Side chains at the interface of a Cas2 minibinder

The starting design is a 91-residue helical minibinder set against the CRISPR-associated endoribonuclease Cas2 from Sulfurimonadaceae. Nothing here is measured in an assay: the structures and all effects on binding are a model's predictions.

Target sequence: MLKRYLITYDIPLSKRRTKVHDLLQGYGFRVNDSVFEITVAASQIETLTAKLEALIKPKDDSVRIYSLCLSCAKVAFALGKEPTPFEAQDTQI

Starting design: SKRRRRLLKRLKREIRKNKKKMEKVGNLNPNFILQLALRLAKLKRARKKSDRKRIRRRIRSLGRDERRMERKLGKFSPKLIKAIKEYVRAN

Here is the predicted structure of the unmutated complex.
Amino acid sequence: MLKRYLITYDIPLSKRRTKVHDLLQGYGFRVNDSVFEITVAASQIETLTAKLEALIKPKDDSVRIYSLCLSCAKVAFALGKEPTPFEAQDTQI
Amino acid sequence: SKRRRRLLKRLKREIRKNKKKMEKVGNLNPNFILQLALRLAKLKRARKKSDRKRIRRRIRSLGRDERRMERKLGKFSPKLIKAIKEYVRAN
């Protein structure tokens, strides 16, 4: 079962920010400079969280992970240029 | 279409073949790779005459993210990137 997450981060050091960006690019779509929409299994978010924790410096960096329910994601919308947030797709392998 | 469904099945098979390597070594989520291919195919299908002009500009300005992912996937598995491109092209 796939779950939807919005991940935002504020990482001042460019080198660490690039490493976090590169990690997240393998898991989801970037929608702003430091914002990703992630749709993965619950066990996969736990793994991703551990990898993120290993990359950041808690004194300097912040990462926020928001879980969105399906009904909330269905009514999400964007202003300006597309895409639609959390496009509903059955992407089970 | 029958061809599109066949290419999708082949793409899913290539993703499954690489699942463990993606997760252990590549920092690549297999479900996300399928999501990416489906999104790219959808963008290609959205073409109209005026949409083709915008799509050309969008392709020239394709985000750094998509180009980096294409390079990463090409280095990871040439067969996988080929399967993605064939599926997208058929749309």
């Amino acid at each position: 079962m796939l779950k939807r997450y919005l991940i935002t981060y504020d990482i001042p050091l460019s080198k660490r920010r690039t490493k976090v960006h590169d990690l997240l690019q393998g898991y989801g779509f970037r929608v702003n400079d430091s914002v990703f929409e992630i749709t993965v299994a619950a066990s996969q978010i736990e793994t991703l969280t551990a990898k993120l924790e290993a990359l950041i410096k808690p004194k300097d960096d912040s990462v926020r992970i928001y879980s969105l329910c399906l009904s909330c994601a269905k009514v999400a919308f964007a202003l300006g240029k597309e895409p639609t947030p959390f496009e509903a797709q059955d992407t089970q392998i | 279409s029958k061809r599109r469904r066949r290419l999708l099945k082949r793409l899913k098979r290539e993703i499954r073949k690489n699942k463990k390597k993606m997760e252990k070594v590549g920092n690549l989520n297999p479900n996300f790779i399928l999501q990416l291919a489906l999104r790219l195919a959808k963008l290609k299908r959205a073409r109209k005459k005026s949409d083709r002009k915008r799509i050309r500009r969008r392709i020239r300005s394709l985000g750094r993210d998509e180009r980096r992912m294409e390079r990463k996937l090409g280095k990871f598995s040439p067969k996988l990137i080929k399967a993605i491109k064939e599926y997208v092209r058929a749309n």

The binder's loop residue N29 pairs backbone to backbone with target G26, and F32 of helix 2 lies across target G26, Y27, G28 and F29. Helices 1 and 2 meet the target's C-terminal tail, while helix 3 makes polar contacts with target D22, Q25 and R30. All substitutions are in the binder, and each round modifies the incumbent, the best design so far.

1. The opening round changes K to I at position 19 in helix 1 and R to K at position 47 in helix 2. Neither original residue has a steady target contact. The variant is predicted to bind far worse and has no reliable placement on the target, a result the contacts do not explain.

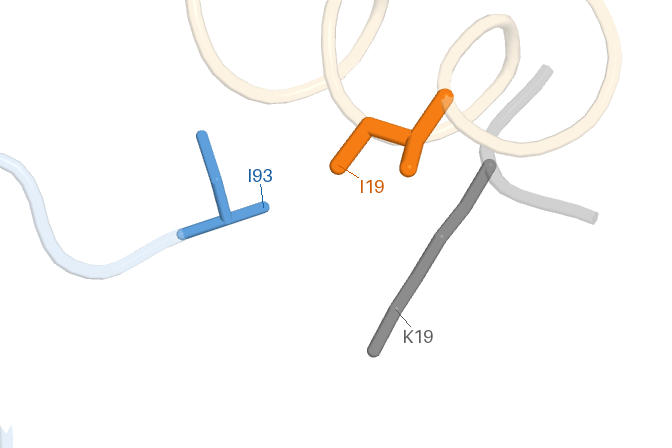
K to I at position 19, overlaid on the incumbent's pose near target I93, with the old side chain gray, the new one orange and target residues blue. Throughout, dashed lines are the polar contacts of just the one model drawn; the description keeps to bonds found in a majority of the models.

2. Next come L to F at position 11 in helix 1 and D to Q at position 65 in helix 3. L11 has no lasting target contact; D65 hydrogen-bonds to target Q25 and forms a salt bridge with target R30. This design is predicted to bind better and becomes the incumbent, carrying both substitutions forward. F11 also lacks a steady partner. Q65 gives up the salt bridge, keeps a hydrogen bond to target Q25, rests against it, and bonds to the backbone of target Q25 and G28. Elsewhere, binder K12 gains a hydrogen bond to the backbone of target Q92, while binder N29 and Q35 each lose one. Glutamine's longer reach may suit this backbone, but F11 could equally be helping through helix packing.

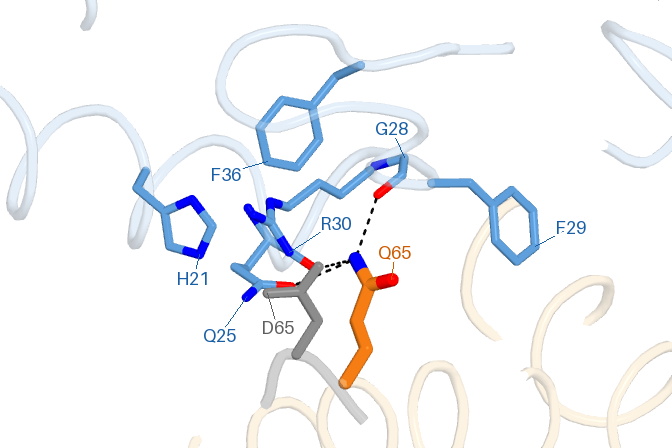
D to Q at position 65, with target Q25, G28 and R30.

3. Helix 2 takes L to I at position 34 and L to K at position 38, where the leucines touch target T91 and Q89 respectively. The pair is predicted to bind far worse. Its new contacts cannot be trusted, but branching near the backbone or an added charge may disturb the surface that holds the target's tail.

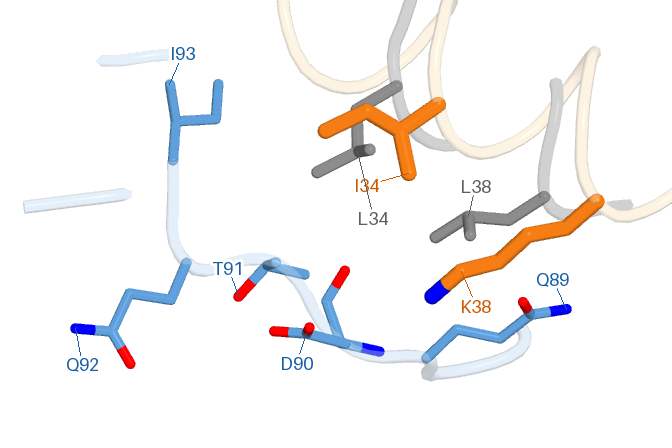
L to I at position 34 and L to K at position 38, overlaid on the incumbent's pose beside target Q89 through I93.

4. This round combines K to Q at position 42 with R to E at position 68. K42 only grazes target E87 and Q89, whereas R68, in helix 3, forms a salt bridge with target D22 and leans on target Q25. The result is predicted to bind much worse. With no dependable pose to inspect, repulsion between E68 and target D22 is a plausible cause.

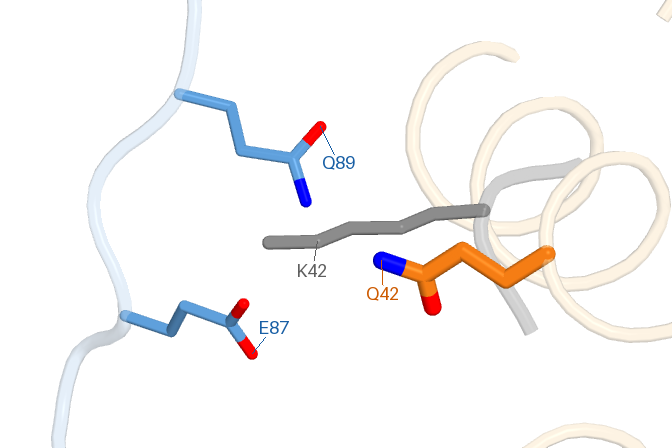
K to Q at position 42, overlaid on the incumbent's pose near target E87 and Q89.

5. The substitutions are N to L at position 29 and F to L at position 32. Besides its backbone pairing, N29 hydrogen-bonds to the backbone of target Y27 and T39; F32 covers target G26 through F29. With both leucines, the design is predicted to bind far worse, and its placement is uncertain. Leucine offers neither an amide nor a flat ring, and either loss could matter.

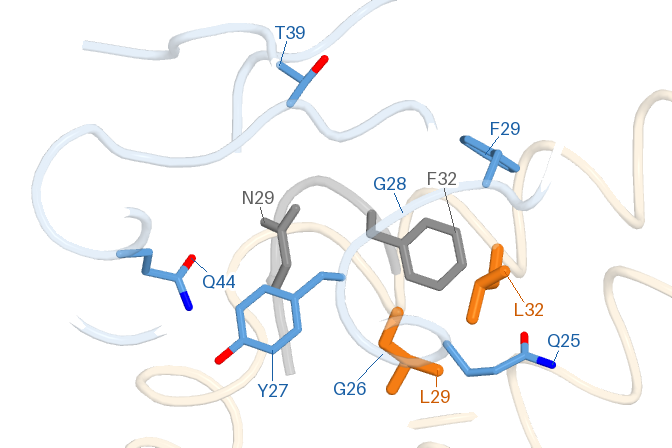
N to L at position 29 and F to L at position 32, overlaid on the incumbent's pose with target G26 through F29 and T39.

6. R to K at position 16 accompanies N to Y at position 27. R16, in helix 1, rests on target I93, while loop residue N27 touches target L23 and hydrogen-bonds to target K51. This variant is predicted to bind far worse. No clear binding mode emerges; tyrosine may be too bulky for the asparagine's site.

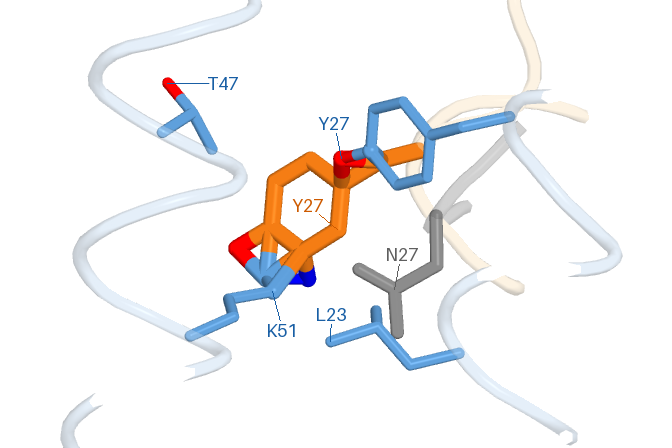
N to Y at position 27, with target L23, Y27 and K51.

7. Helix 1 receives R to H at position 16 and E to D at position 23. The original residues lie against target I93 and Q44 respectively. The design is predicted to bind much worse, with no settled pose. Both replacements are shorter and may fail to reach their partners.

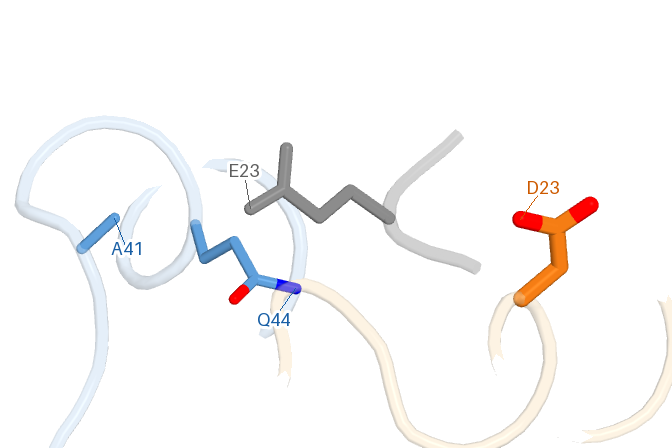
E to D at position 23, overlaid on the incumbent's pose near target A41 and Q44.

8. Here I to L at position 15 joins R to K at position 58. I15 contacts target I93 from helix 1, and R58 contacts target P83 from helix 3. Although both swaps preserve chemical class, the variant is predicted to bind far worse. Its contacts are unresolved, so a need for exact side-chain shape is only a guess.

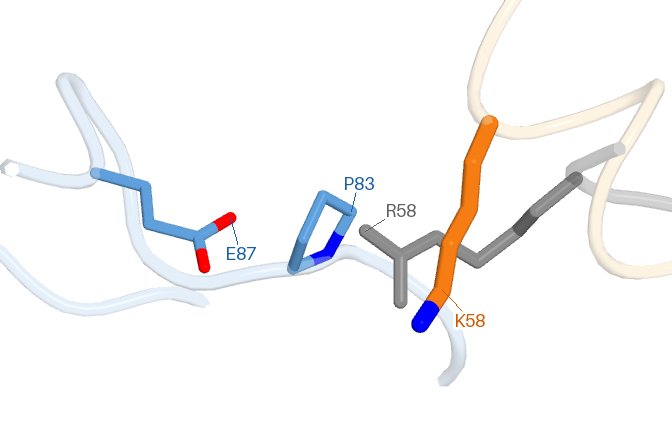
R to K at position 58, overlaid on the incumbent's pose near target P83 and E87.

9. Two arginines change: R to Q at position 39 and R to L at position 57. R39, in helix 2, lies on target F29 and forms a salt bridge with target E87; R57 just brushes target K81. The design is predicted to bind far worse and cannot be placed reliably. Glutamine cannot keep the salt bridge, which may contribute.

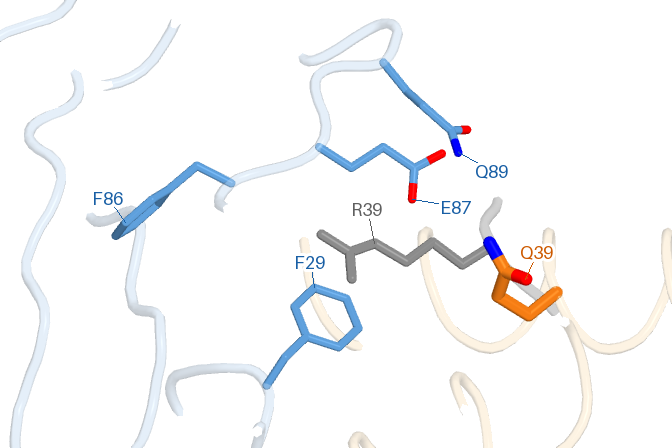
R to Q at position 39, overlaid on the incumbent's pose with target F29 and E87.

10. R to Q at position 39 now comes with F to I at position 32. Both original residues touch target F29. This combination is predicted to bind far worse, leaving no trustworthy contacts. Isoleucine probably covers the target's glycines less well than a ring does, though the effects cannot be separated.

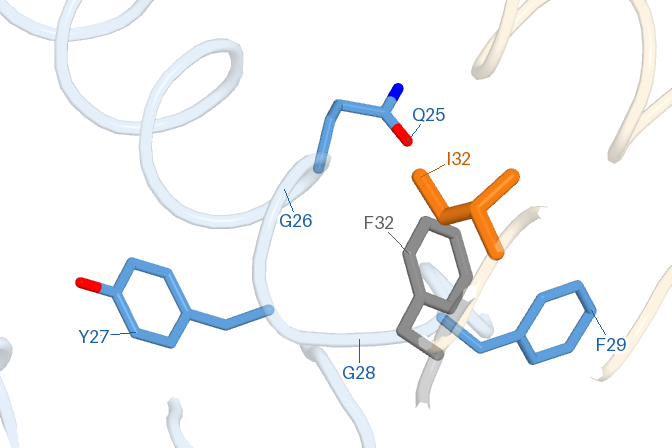
F to I at position 32, with target Q25 through F29.

11. The round pairs L to A at position 28 with R to E at position 39. Loop residue L28 skims target G26, Y27 and Q44, and R39 pairs with target E87. The variant is predicted to bind much worse. Its pose is undetermined, but glutamate, like glutamine, removes the positive charge, and it might also repel target E87.

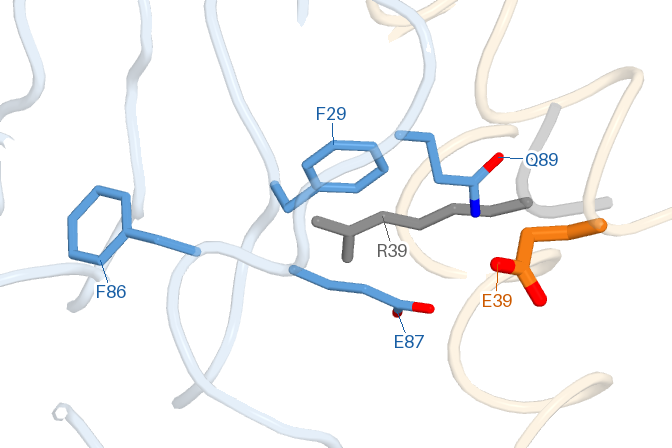
R to E at position 39, overlaid on the incumbent's pose with target F29 and E87.

12. E to R at position 23 and L to S at position 34 replace residues that touch target Q44 and T91 respectively. The resulting binder is predicted to bind far worse, without a credible pose. Small, polar serine may leave the target's tail unsupported, and the charge reversal may add to the cost.

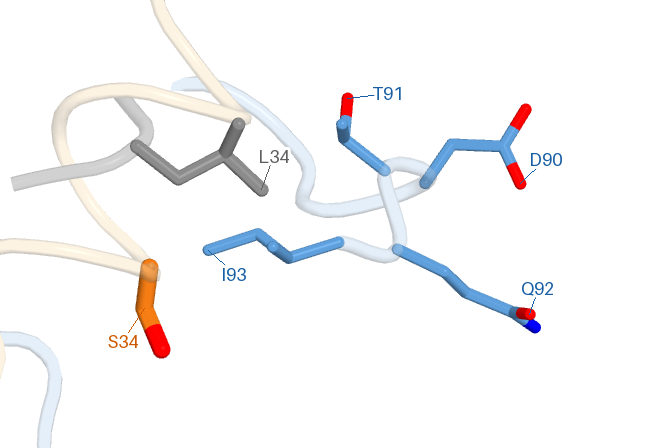
L to S at position 34, with target D90 through I93.

13. Next are R to G at position 16 and R to D at position 68, whose arginines meet target I93 and D22 respectively. The design is predicted to bind far worse. No firm contacts can be read, but glycine may loosen helix 1, and an acid at position 68 again risks repelling target D22.

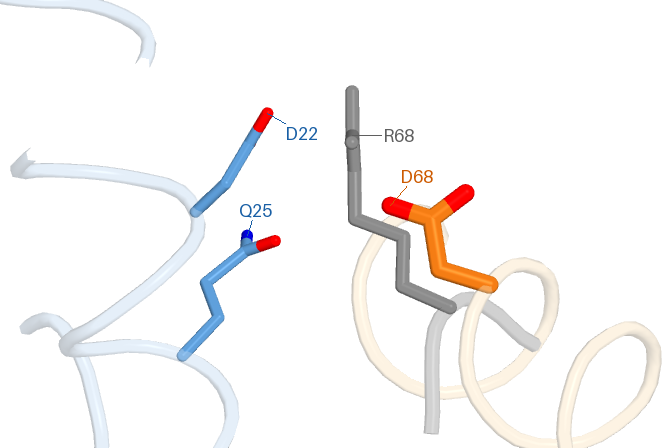
R to D at position 68, with target D22 and Q25.

14. E to D at position 23 is combined with L to I at position 34, at the contacts with target Q44 and T91. This pair is predicted to bind much worse and finds no definite placement. Both replacements favor helices less than the originals, which is one possible reason.

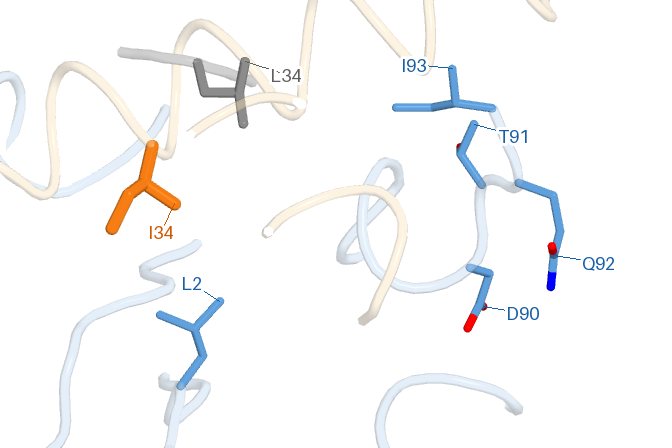
L to I at position 34, with target L2, T91 and I93.

15. The substitutions are F to M at position 32 and Q to A at position 65. F32 spans target G26 through F29, and Q65 hydrogen-bonds to target Q25 and G28. The variant is predicted to bind far worse, with its pose in doubt. Alanine cannot make side-chain hydrogen bonds, but loss of the ring, shared with rounds 5 and 10, may be explanation enough.

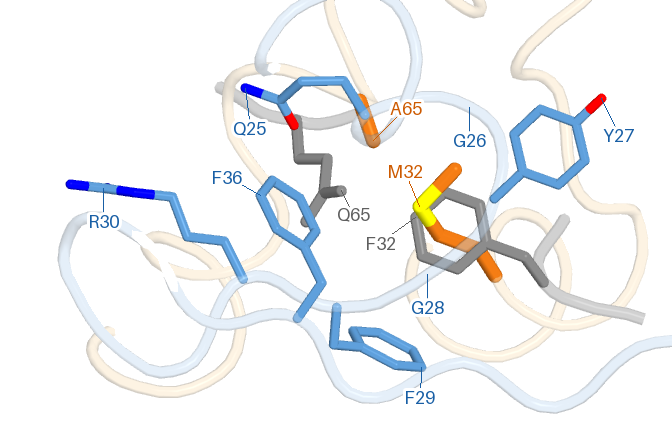
F to M at position 32 and Q to A at position 65, overlaid on the incumbent's pose with target Q25 through R30.

16. Helix 3 takes R to E at position 54 and Q to D at position 65. R54 lies against target K81, and Q65 bonds to target Q25 and G28. The design is predicted to bind better, and both substitutions pass into the new incumbent. Neither E54 nor D65 holds a steady target contact. Binder N31 gains contact with target T39, and binder K72 loses a hydrogen bond to the backbone of target D22. Relief of repulsion near target K81 may explain the gain, though it is not isolated. The hydrogen bonds of Q65 appear dispensable here.

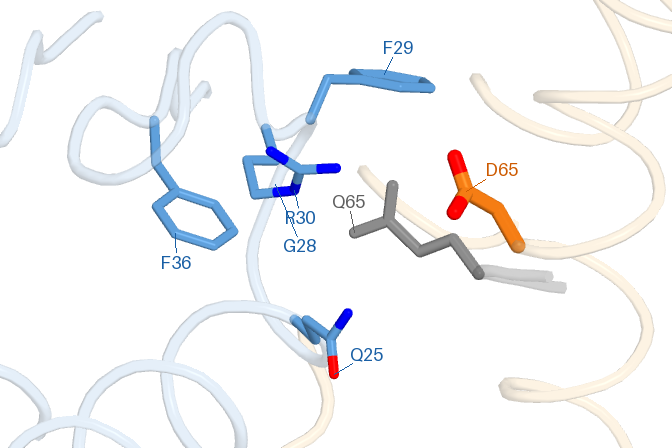
Q to D at position 65, with target Q25, G28 and R30.

17. N to Y at position 31 comes with E to R at position 54. N31, in helix 2, sits against target L2 and T39, while E54 has no regular target partner. The variant is predicted to bind far worse, so the incumbent stays. No reliable pose shows why; tyrosine may crowd the site, or arginine may restore repulsion with target K81.

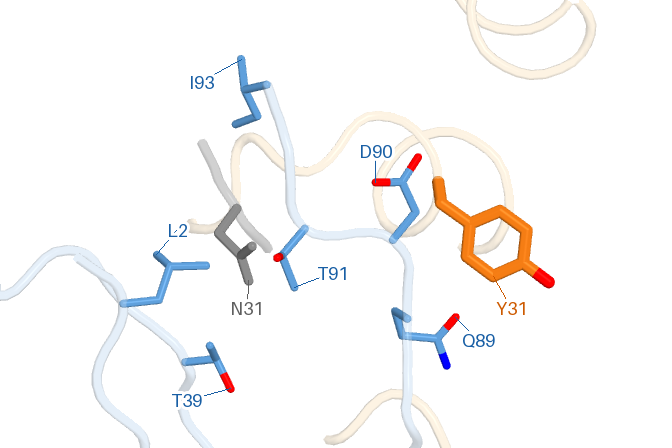
N to Y at position 31, overlaid on the incumbent's pose with target L2, T39 and T91.

The best design overall comes from round 16: SKRRRRLLKRFKREIRKNKKKMEKVGNLNPNFILQLALRLAKLKRARKKSDRKEIRRRIRSLGRDERRMERKLGKFSPKLIKAIKEYVRAN

It is predicted to bind far better than the starting design, with a confidently modelled interface. Because position 65 returns to aspartate, only L to F at position 11 and R to E at position 54 distinguish it from the start. Neither new residue steadily touches the target, so their benefit is probably indirect.

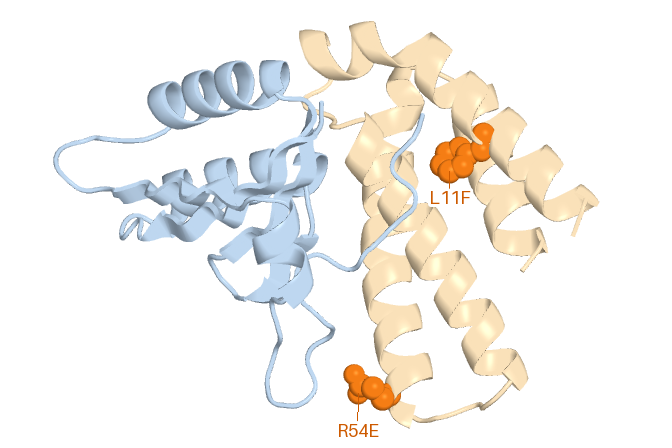
The whole final complex, with the target pale blue, the binder pale orange and the side chains that differ from the start as orange spheres.

What does this target want from a binder? Since substitutions always come in pairs, preferences at single positions remain inferences. At the center, the predictions favor an aromatic ring at binder position 32 over target G26 through F29, with compact asparagines at binder positions 27, 29 and 31. Along the target's tail, they favor the binder's nonpolar I15, L34 and L38 and its long R16, while binder E23 reaches target Q44. Around the edge, they favor arginines at binder positions 39 and 58 near target E87, and at 68 near target D22 and Q25. Binder F11 and E54 are favored together, and position 65 need not make a steady contact.

The predictions argue against removing the ring at binder position 32, putting acids at 39 or 68, or placing bulky rings at 27 or 31. They also discourage assuming that a conservative swap is safe, even away from the interface.